Target, a phage tail assembly protein from Eubacteriales: MAEEVMVMKSGTTKNEDGDNILTLSRTYDFEGEKITKLDFSGLENLTAEDMIQANKVVSTSGSVSIIPEQDLYYTLVIASRTTGRPIEFFKALKPKDAIKVKNIVTAFFYGTE

Starting antibody Fv, with heavy (H:) and light (L:) chains each numbered sequentially: VH: QVQLVQSGAEVKKPGASVKVSCKAFGYTFTDHIIHWVRQAPGQGLEWVGWINPDKGKTNYAQKFQGRVTMTRDTSISTAYMELSRLRSDDTAVYYCARWAKKLGYFDIWGQGTMVTVSS VL: DIQMTQSPSSVSASVGDRVTIACRASESVYFQLNWYQQRPGKAPQLLIYAADRLESGVPSRFSGSGSGTDFTLTINSLQPEDFATYYCQQAFKEPKTFGGGTKLEIK

Predicted structure:
Amino acid sequence: MAEEVMVMKSGTTKNEDGDNILTLSRTYDFEGEKITKLDFSGLENLTAEDMIQANKVVSTSGSVSIIPEQDLYYTLVIASRTTGRPIEFFKALKPKDAIKVKNIVTAFFYGTE
Amino acid sequence: QVQLVQSGAEVKKPGASVKVSCKAFGYTFTDHIIHWVRQAPGQGLEWVGWINPDKGKTNYAQKFQGRVTMTRDTSISTAYMELSRLRSDDTAVYYCARWAKKLGYFDIWGQGTMVTVSS
Amino acid sequence: DIQMTQSPSSVSASVGDRVTIACRASESVYFQLNWYQQRPGKAPQLLIYAADRLESGVPSRFSGSGSGTDFTLTINSLQPEDFATYYCQQAFKEPKTFGGGTKLEIK
């Protein structure tokens, strides 16, 4: 999953769910909606300004990180921004799925260009 | 074309009930949650609750709990909101609105149904 | 419940002016903040979602900014059709509360 960040940018797919789609390990019922997949295509459109704004949100919450792009909380904020899902959805993910999300975001930041 | 069409204006006396309909066009009715939002004359917007048309699950604002019932008929792609034991401060325009998945906003609104409660 | 406070409650402006409307949440709503325009006698219509993203078909003179608790809607070079009431709405958690509205009137 995470090792395929470059694939997500080019439209090439590594899994059955499409190029930028993460399939969650279970169905989440969030605010009446059933969620099984997350669309991370918006990662291609991130800018440094988006990262600055996400870091501001994390810092305002009292969270402090030396390497924000590897911090779970920061990566879930980026995921929320990218997918349009509320941060409360991401904070309620089971550990396996939260790590999948973190890995996708982190791999995007450190992926080869 | 995607739209939501609501039933016509209603005039009711205190203590009565009203049932407003909201018919969906141009999309798969069971794929989107329908919210109800009201607006008293000259005032802002107030959330009433939602219904997921798929299995009929509902969630109501605490203020309306016990007085509001939301239902749907999937065969005619129609959602309903019934408000009972009406009082004068229930006078408002009642909107149905479709919740856009993924992006988290009301993307399609009905035209509104004026409900007037007067003695 | 998350309280949404808009300011000003009304503003008078002329065609061509730049107008800024503020929205403040009682707790962080991250980026989950929407702006709606409501013309008299009409249903609200989405302008901006996720704090700063324009809905399809919305003129580029509209922009949004902010995150966390403080958000701004800006209208550059007001047009006659922009005289309406504007509402912010948090989409972060239920109930999905609205601001009290800002009425934009022609001077």

The structures here are computer models, and the binding outcomes are predictions drawn from them, not measurements.

## Variant 1: L:D52Q

The binder with L:D52Q is predicted to underperform the starting design, which remains the parent. In CDR-L2, L:D52 forms a salt bridge with target R81. Glutamine is polar but cannot offset an arginine's charge, which is the likely cost. The variant's pose is too uncertain to tell us where the new side chain goes.

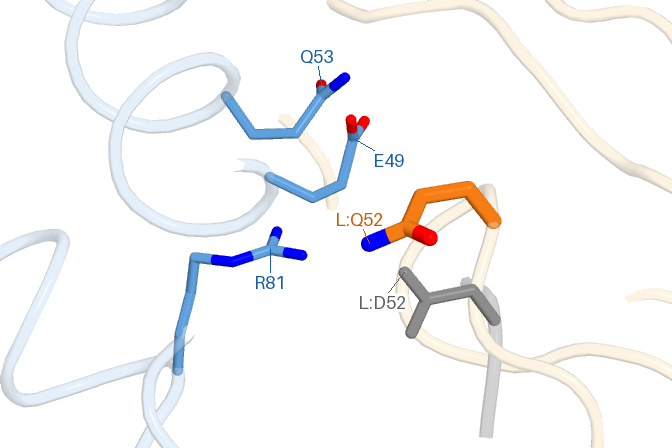
L:D52Q with target E49, Q53 and R81, showing the old side chain in gray, the new one in orange and target residues in blue. Each close-up shows one of several predicted models, with close polar atoms joined by dashes; the text follows the consensus of the predictions, so the two can differ.

## Variant 2: L:R53W

Under L:R53W, predicted binding is far worse, so the parent stays. L:R53 hydrogen-bonds to the backbone of target R81, even though this brings like charges together. The tryptophan variant yields no reliable complex. Possibly a rigid indole cannot reach the backbone as a long, flexible arginine does.

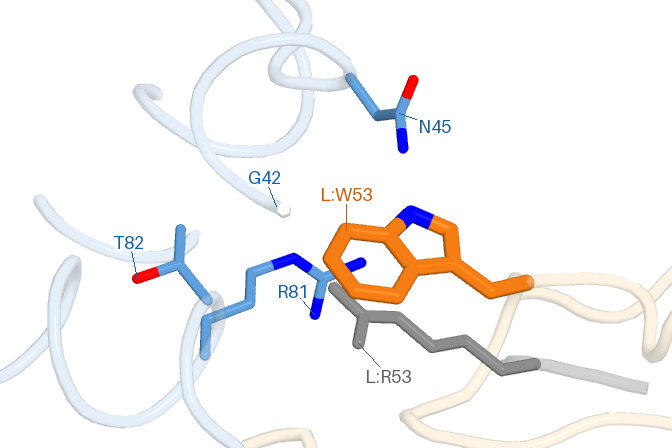
L:R53W with target G42, N45, R81 and T82.

## Variant 3: H:G104Y

When H:G104Y is modeled, the complex is stabilized, and this variant becomes the parent. The CDR-H3 glycine only grazes target G84. Tyrosine lies against target F30, R85 and P86 and hydrogen-bonds to E33 and R85, while H:I33 loses its packing against target E33. The gain probably comes from filling unused space with a side chain suited to a mixed surface: a ring for the nonpolar parts and a hydroxyl for the charged groups.

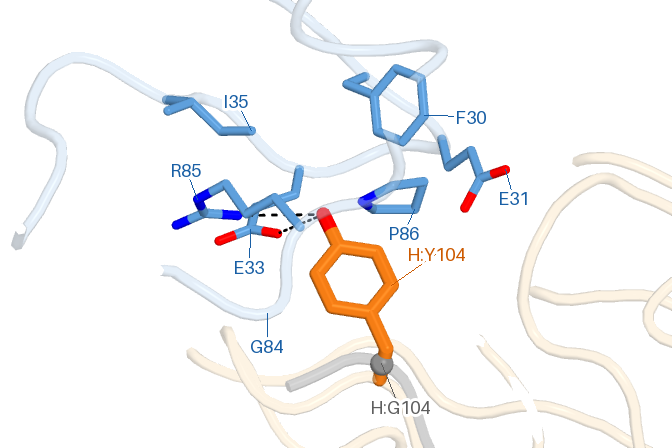
H:G104Y with target F30, E33, G84, R85 and P86.

## Variant 4: H:Y104K

With H:Y104K, the interaction is expected to be strongly disfavored, and the tyrosine is kept. The swap removes the ring that rests on target F30, R85 and P86, and the model no longer places the binder with confidence. Lysine might in principle pair with target E33, but it offers no flat surface and could be repelled by R85. Simply having a long side chain here appears insufficient.

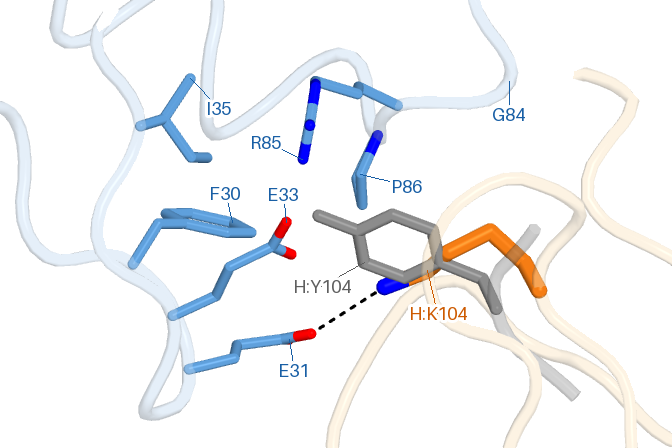
H:Y104K with target F30, E33, G84, R85 and P86.

## Variant 5: L:K96S

The binder with L:K96S is predicted to fall far short of the parent, so lysine stays. This CDR-L3 residue makes a salt bridge with target E31, and without it there is no dependable pose to inspect. Serine is short and neutral. Since the binder's own L:E94 also lies near target E31, the lysine may be what makes that acidic cluster tolerable.

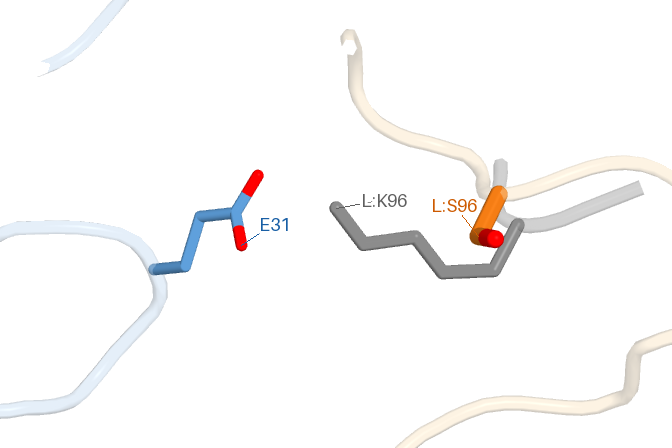
L:K96S with target E31.

## Variant 6: H:W99K

Under H:W99K, computed binding is better, and the swap joins H:G104Y in the parent. For all its bulk, the CDR-H3 tryptophan makes no consistent contact with the target. Lysine forms a salt bridge with target E33, and across the interface L:Y30 gains packing against target Y73. The new charge pair is the simplest explanation, since it gives an idle position a partner.

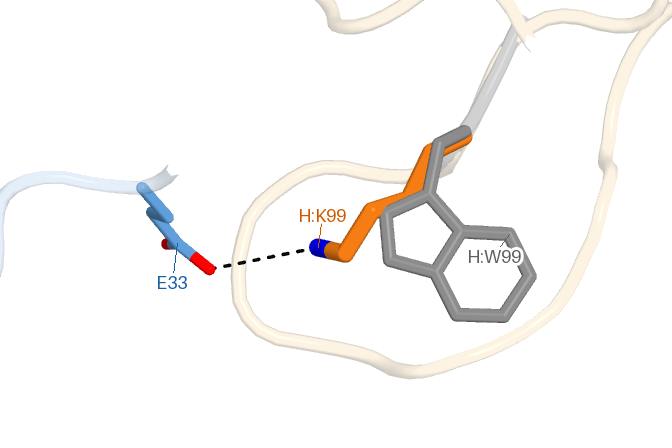
H:W99K with target E33.

## Variant 7: L:D52Q

When L:D52Q is modeled on this newer parent, the complex is again destabilized, and aspartate is retained. This time the contacts can be read. L:D52 pairs with target R81 despite sitting near target D50, whereas glutamine only brushes these residues. The backbone hydrogen bond between L:A50 and target R81 also disappears. The salt bridge seems to outweigh any repulsion from target D50, and it may help seat CDR-L2.

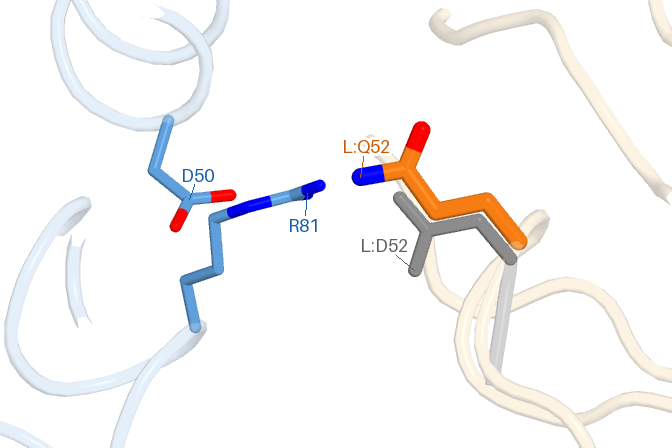
L:D52Q with target D50 and R81.

## Variant 8: H:I33K

With H:I33K, the interaction is expected to be essentially unaffected, and the parent stands. The CDR-H1 isoleucine rests against target G32 and E33. Lysine still lies along target E33 and hydrogen-bonds to the backbone of E31. Nearby, H:K99 gains packing against target E33, but H:Y104 loses its hydrogen bond to that residue. It looks like an even trade around a glutamate that already has partners.

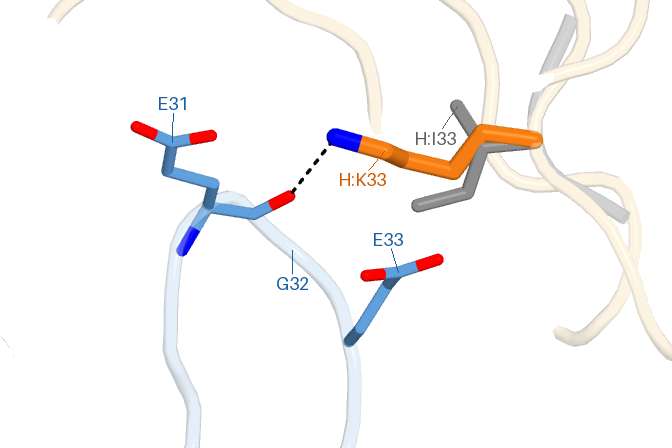
H:I33K with target E31, G32 and E33.

## Variant 9: H:W50N

The binder with H:W50N is predicted to underperform the parent and is set aside. In CDR-H2, the tryptophan covers target E31 and G32, while asparagine finds no lasting contact. A glycine leaves the loop's backbone exposed, and a broad indole is well shaped to lie on it. The small amide probably cannot span the gap.

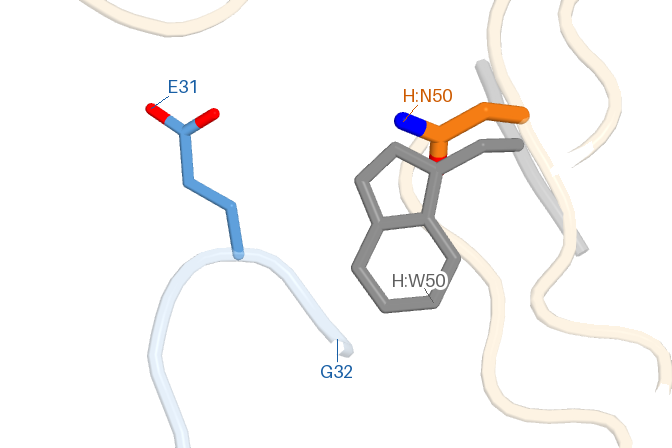
H:W50N with target E31 and G32.

## Variant 10: L:F31Q

Under L:F31Q, predicted binding is worse, so phenylalanine stays. This CDR-L1 ring sits against Q53, A54 and R81 on the target's helices. Glutamine keeps contact with target R81 and even hydrogen-bonds to it, but gives up Q53 and A54. The neighboring L:Q32 also loses its hydrogen bond to the backbone of target G84. The added polar contact apparently does not repay these losses.

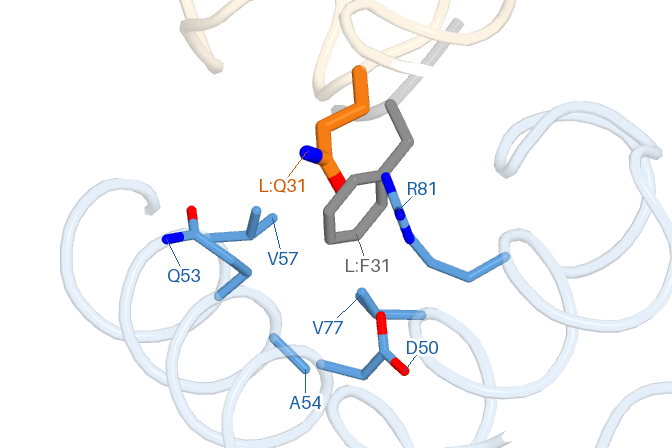
L:F31Q with target Q53, A54, V57, V77 and R81.

## Variant 11: L:R53W

When L:R53W is modeled on the current parent, the complex is greatly destabilized, and the swap is dropped. Tryptophan leans on target R81 but lacks arginine's hydrogen bond to its backbone.

CDR-H3 contacts change too. H:Y104 loses its packing against target F30 and its hydrogen bonds to E33 and R85, and H:K99 approaches the like-charged target R85. Meanwhile H:K102 gains a salt bridge with target D39, and H:L103 meets target G84. The missing backbone bond is a plausible cause, though its effect cannot be separated from these distant shifts.

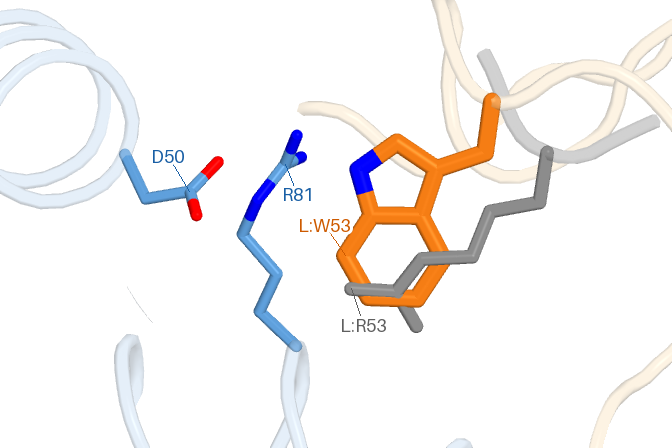
L:R53W with target D50 and R81.

## Variant 12: L:F92Y

With L:F92Y, the interaction is expected to stay about the same, and the parent is unchanged. The CDR-L3 phenylalanine lies against target I87 and E88. Tyrosine preserves that packing and adds a hydrogen bond to target E88. Such a bond may earn little if it merely replaces those that both groups would make with water.

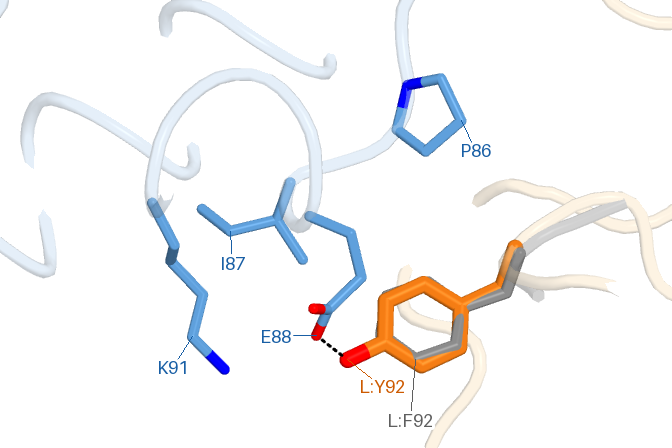
L:F92Y with target P86, I87, E88 and K91.

## Variant 13: H:K102D

The binder with H:K102D is predicted to roughly match the parent and is not carried forward. This CDR-H3 lysine only skims target E33, T83 and R85. Aspartate makes a salt bridge with target R85 and a backbone hydrogen bond with E33, but also puts its charge near that glutamate. With opposite target charges so close together, attraction and repulsion may cancel.

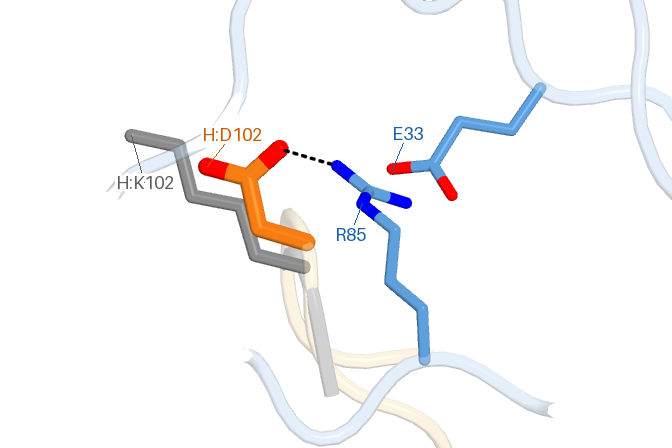
H:K102D with target E33 and R85.

## Variant 14: L:F31V

Under L:F31V, computed binding is far worse, and the parent keeps its ring. Where phenylalanine spans target Q53, A54 and R81, valine hardly reaches R81. The hydrogen bonds from L:Q32 to the target G84 backbone and from L:S67 to target Q53 are lost, although H:L103 gains contact with target G84. Taken with the glutamine result, this suggests that the position needs reach and surface area, which hydrophobicity alone does not supply.

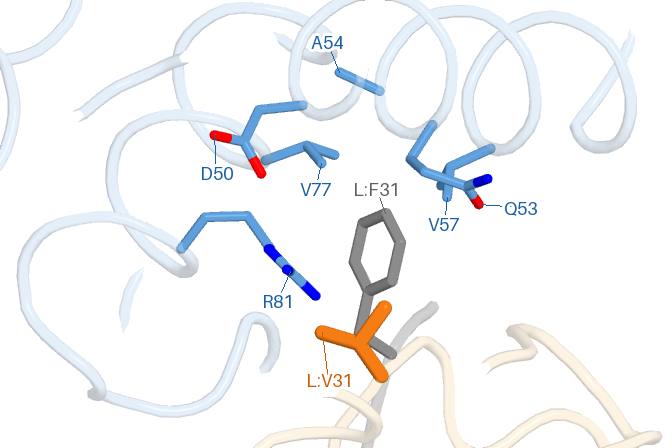
L:F31V with target Q53, A54, V57, V77 and R81.

## Variant 15: L:F92R

When L:F92R is modeled, the complex is about as stable as before, so the parent stays. Arginine keeps the packing against target I87 and E88 and adds a salt bridge with E88, but sits close to target K91. H:K102 and H:L103 settle against target R85 and G84, respectively, while H:K99 nears the positive charge of that arginine.

H:Y104 loses its packing against target F30 and its hydrogen bonds to E33 and R85, so gains and losses may balance. The same tyrosine contacts vanish with L:R53W, which suggests that they alone do not explain that variant's large drop.

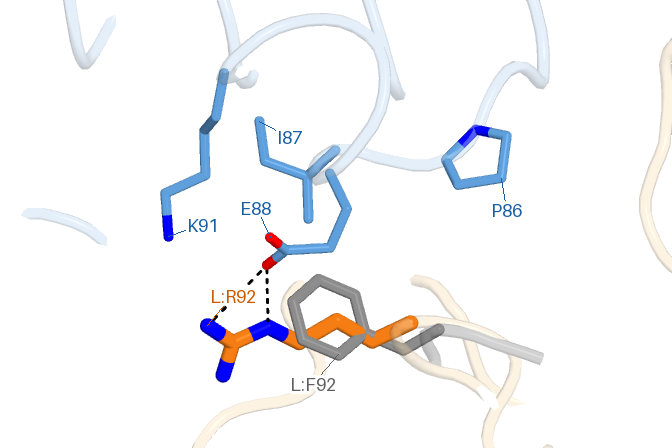
L:F92R with target P86, I87, E88 and K91.

## Variant 16: L:F92E

With L:F92E, the interaction is expected to be favored, and this variant becomes the parent. Charge alone would argue against it, because target E88 is close by. But where phenylalanine only rests on target I87 and E88, glutamate packs against P86 and I87 and hydrogen-bonds to the backbone of I87 and E88.

These target residues begin a helix, where free backbone NH groups typically welcome a carboxylate, so the glutamate probably acts as a helix cap. L:K93 also gains a salt bridge with target E88, which may ease the repulsion, and H:L103 comes to rest on target G84.

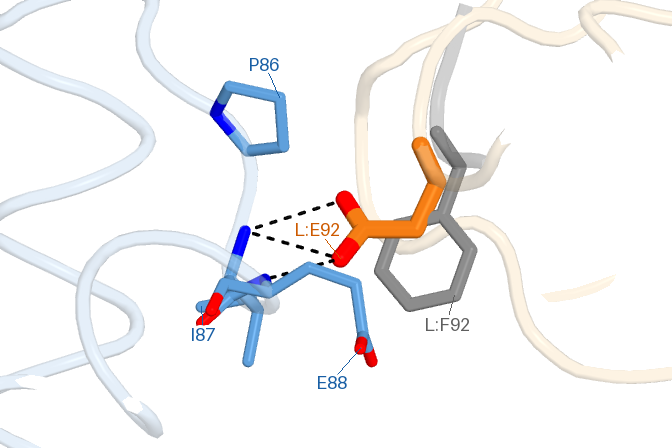
L:F92E with target P86, I87 and E88.

## Variant 17: H:K57G

The binder with H:K57G is predicted to perform about as well as the parent, which is retained. The CDR-H2 lysine forms a salt bridge with target D29, and glycine makes no persistent contact in its place. The contacts do not explain why the loss costs so little, though salt bridges exposed to water often contribute weakly.

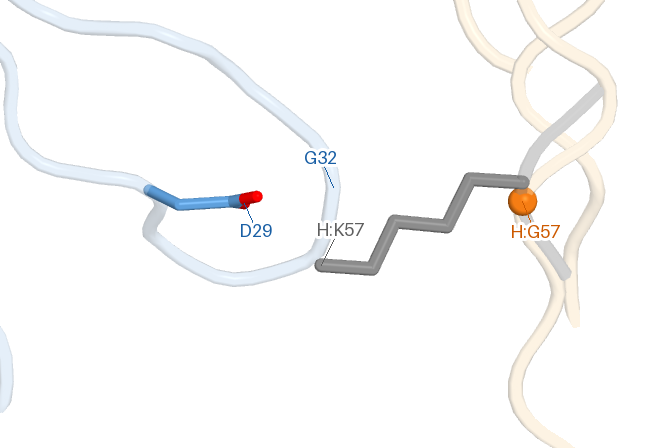
H:K57G with target D29 and G32.

## The final design

The best design of the series carries H:W99K/H:G104Y/L:F92E. It is predicted to bind far better than the start, and its interface is modeled with confidence.

Final sequence: VH: QVQLVQSGAEVKKPGASVKVSCKAFGYTFTDHIIHWVRQAPGQGLEWVGWINPDKGKTNYAQKFQGRVTMTRDTSISTAYMELSRLRSDDTAVYYCARKAKKLYYFDIWGQGTMVTVSS VL: DIQMTQSPSSVSASVGDRVTIACRASESVYFQLNWYQQRPGKAPQLLIYAADRLESGVPSRFSGSGSGTDFTLTINSLQPEDFATYYCQQAEKEPKTFGGGTKLEIK

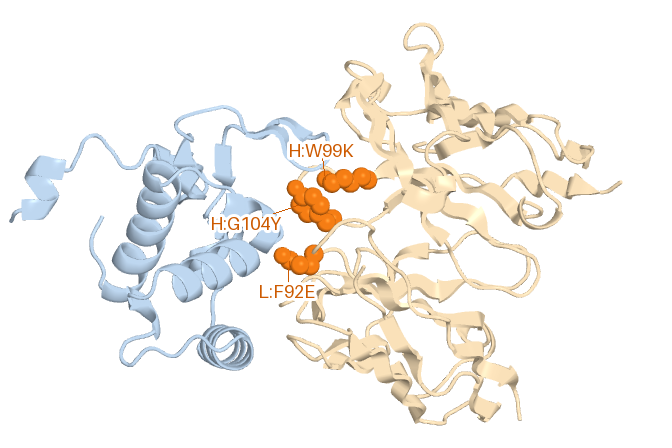
The whole final complex, with the target in pale blue, the binder in pale orange and the side chains of H:W99K/H:G104Y/L:F92E as orange spheres.

## What this target wants from a binder

The predictions favor broad aromatic side chains at H:104, against target F30, R85 and P86; at H:50, over target E31 and G32; and at L:31, across target Q53, A54 and R81. They also favor specific charge pairs: lysines at L:96 and H:99 for target E31 and E33, and aspartate at L:52 for target R81. The target's backbone seems important too. Arginine at L:53 bonds to it at R81, and glutamate at L:92 at I87 and E88, each despite a like charge nearby.

The swaps to avoid, on these predictions, are those that trade the key rings for smaller or flexible side chains, neutralize L:D52 or L:K96, or put tryptophan at L:53. H:33, H:57 and H:102 tolerate the swaps tried, and bonds to target E88 from tyrosine or arginine at L:92 bring no clear gain. A new polar contact is best judged together with what it displaces and which charges surround it.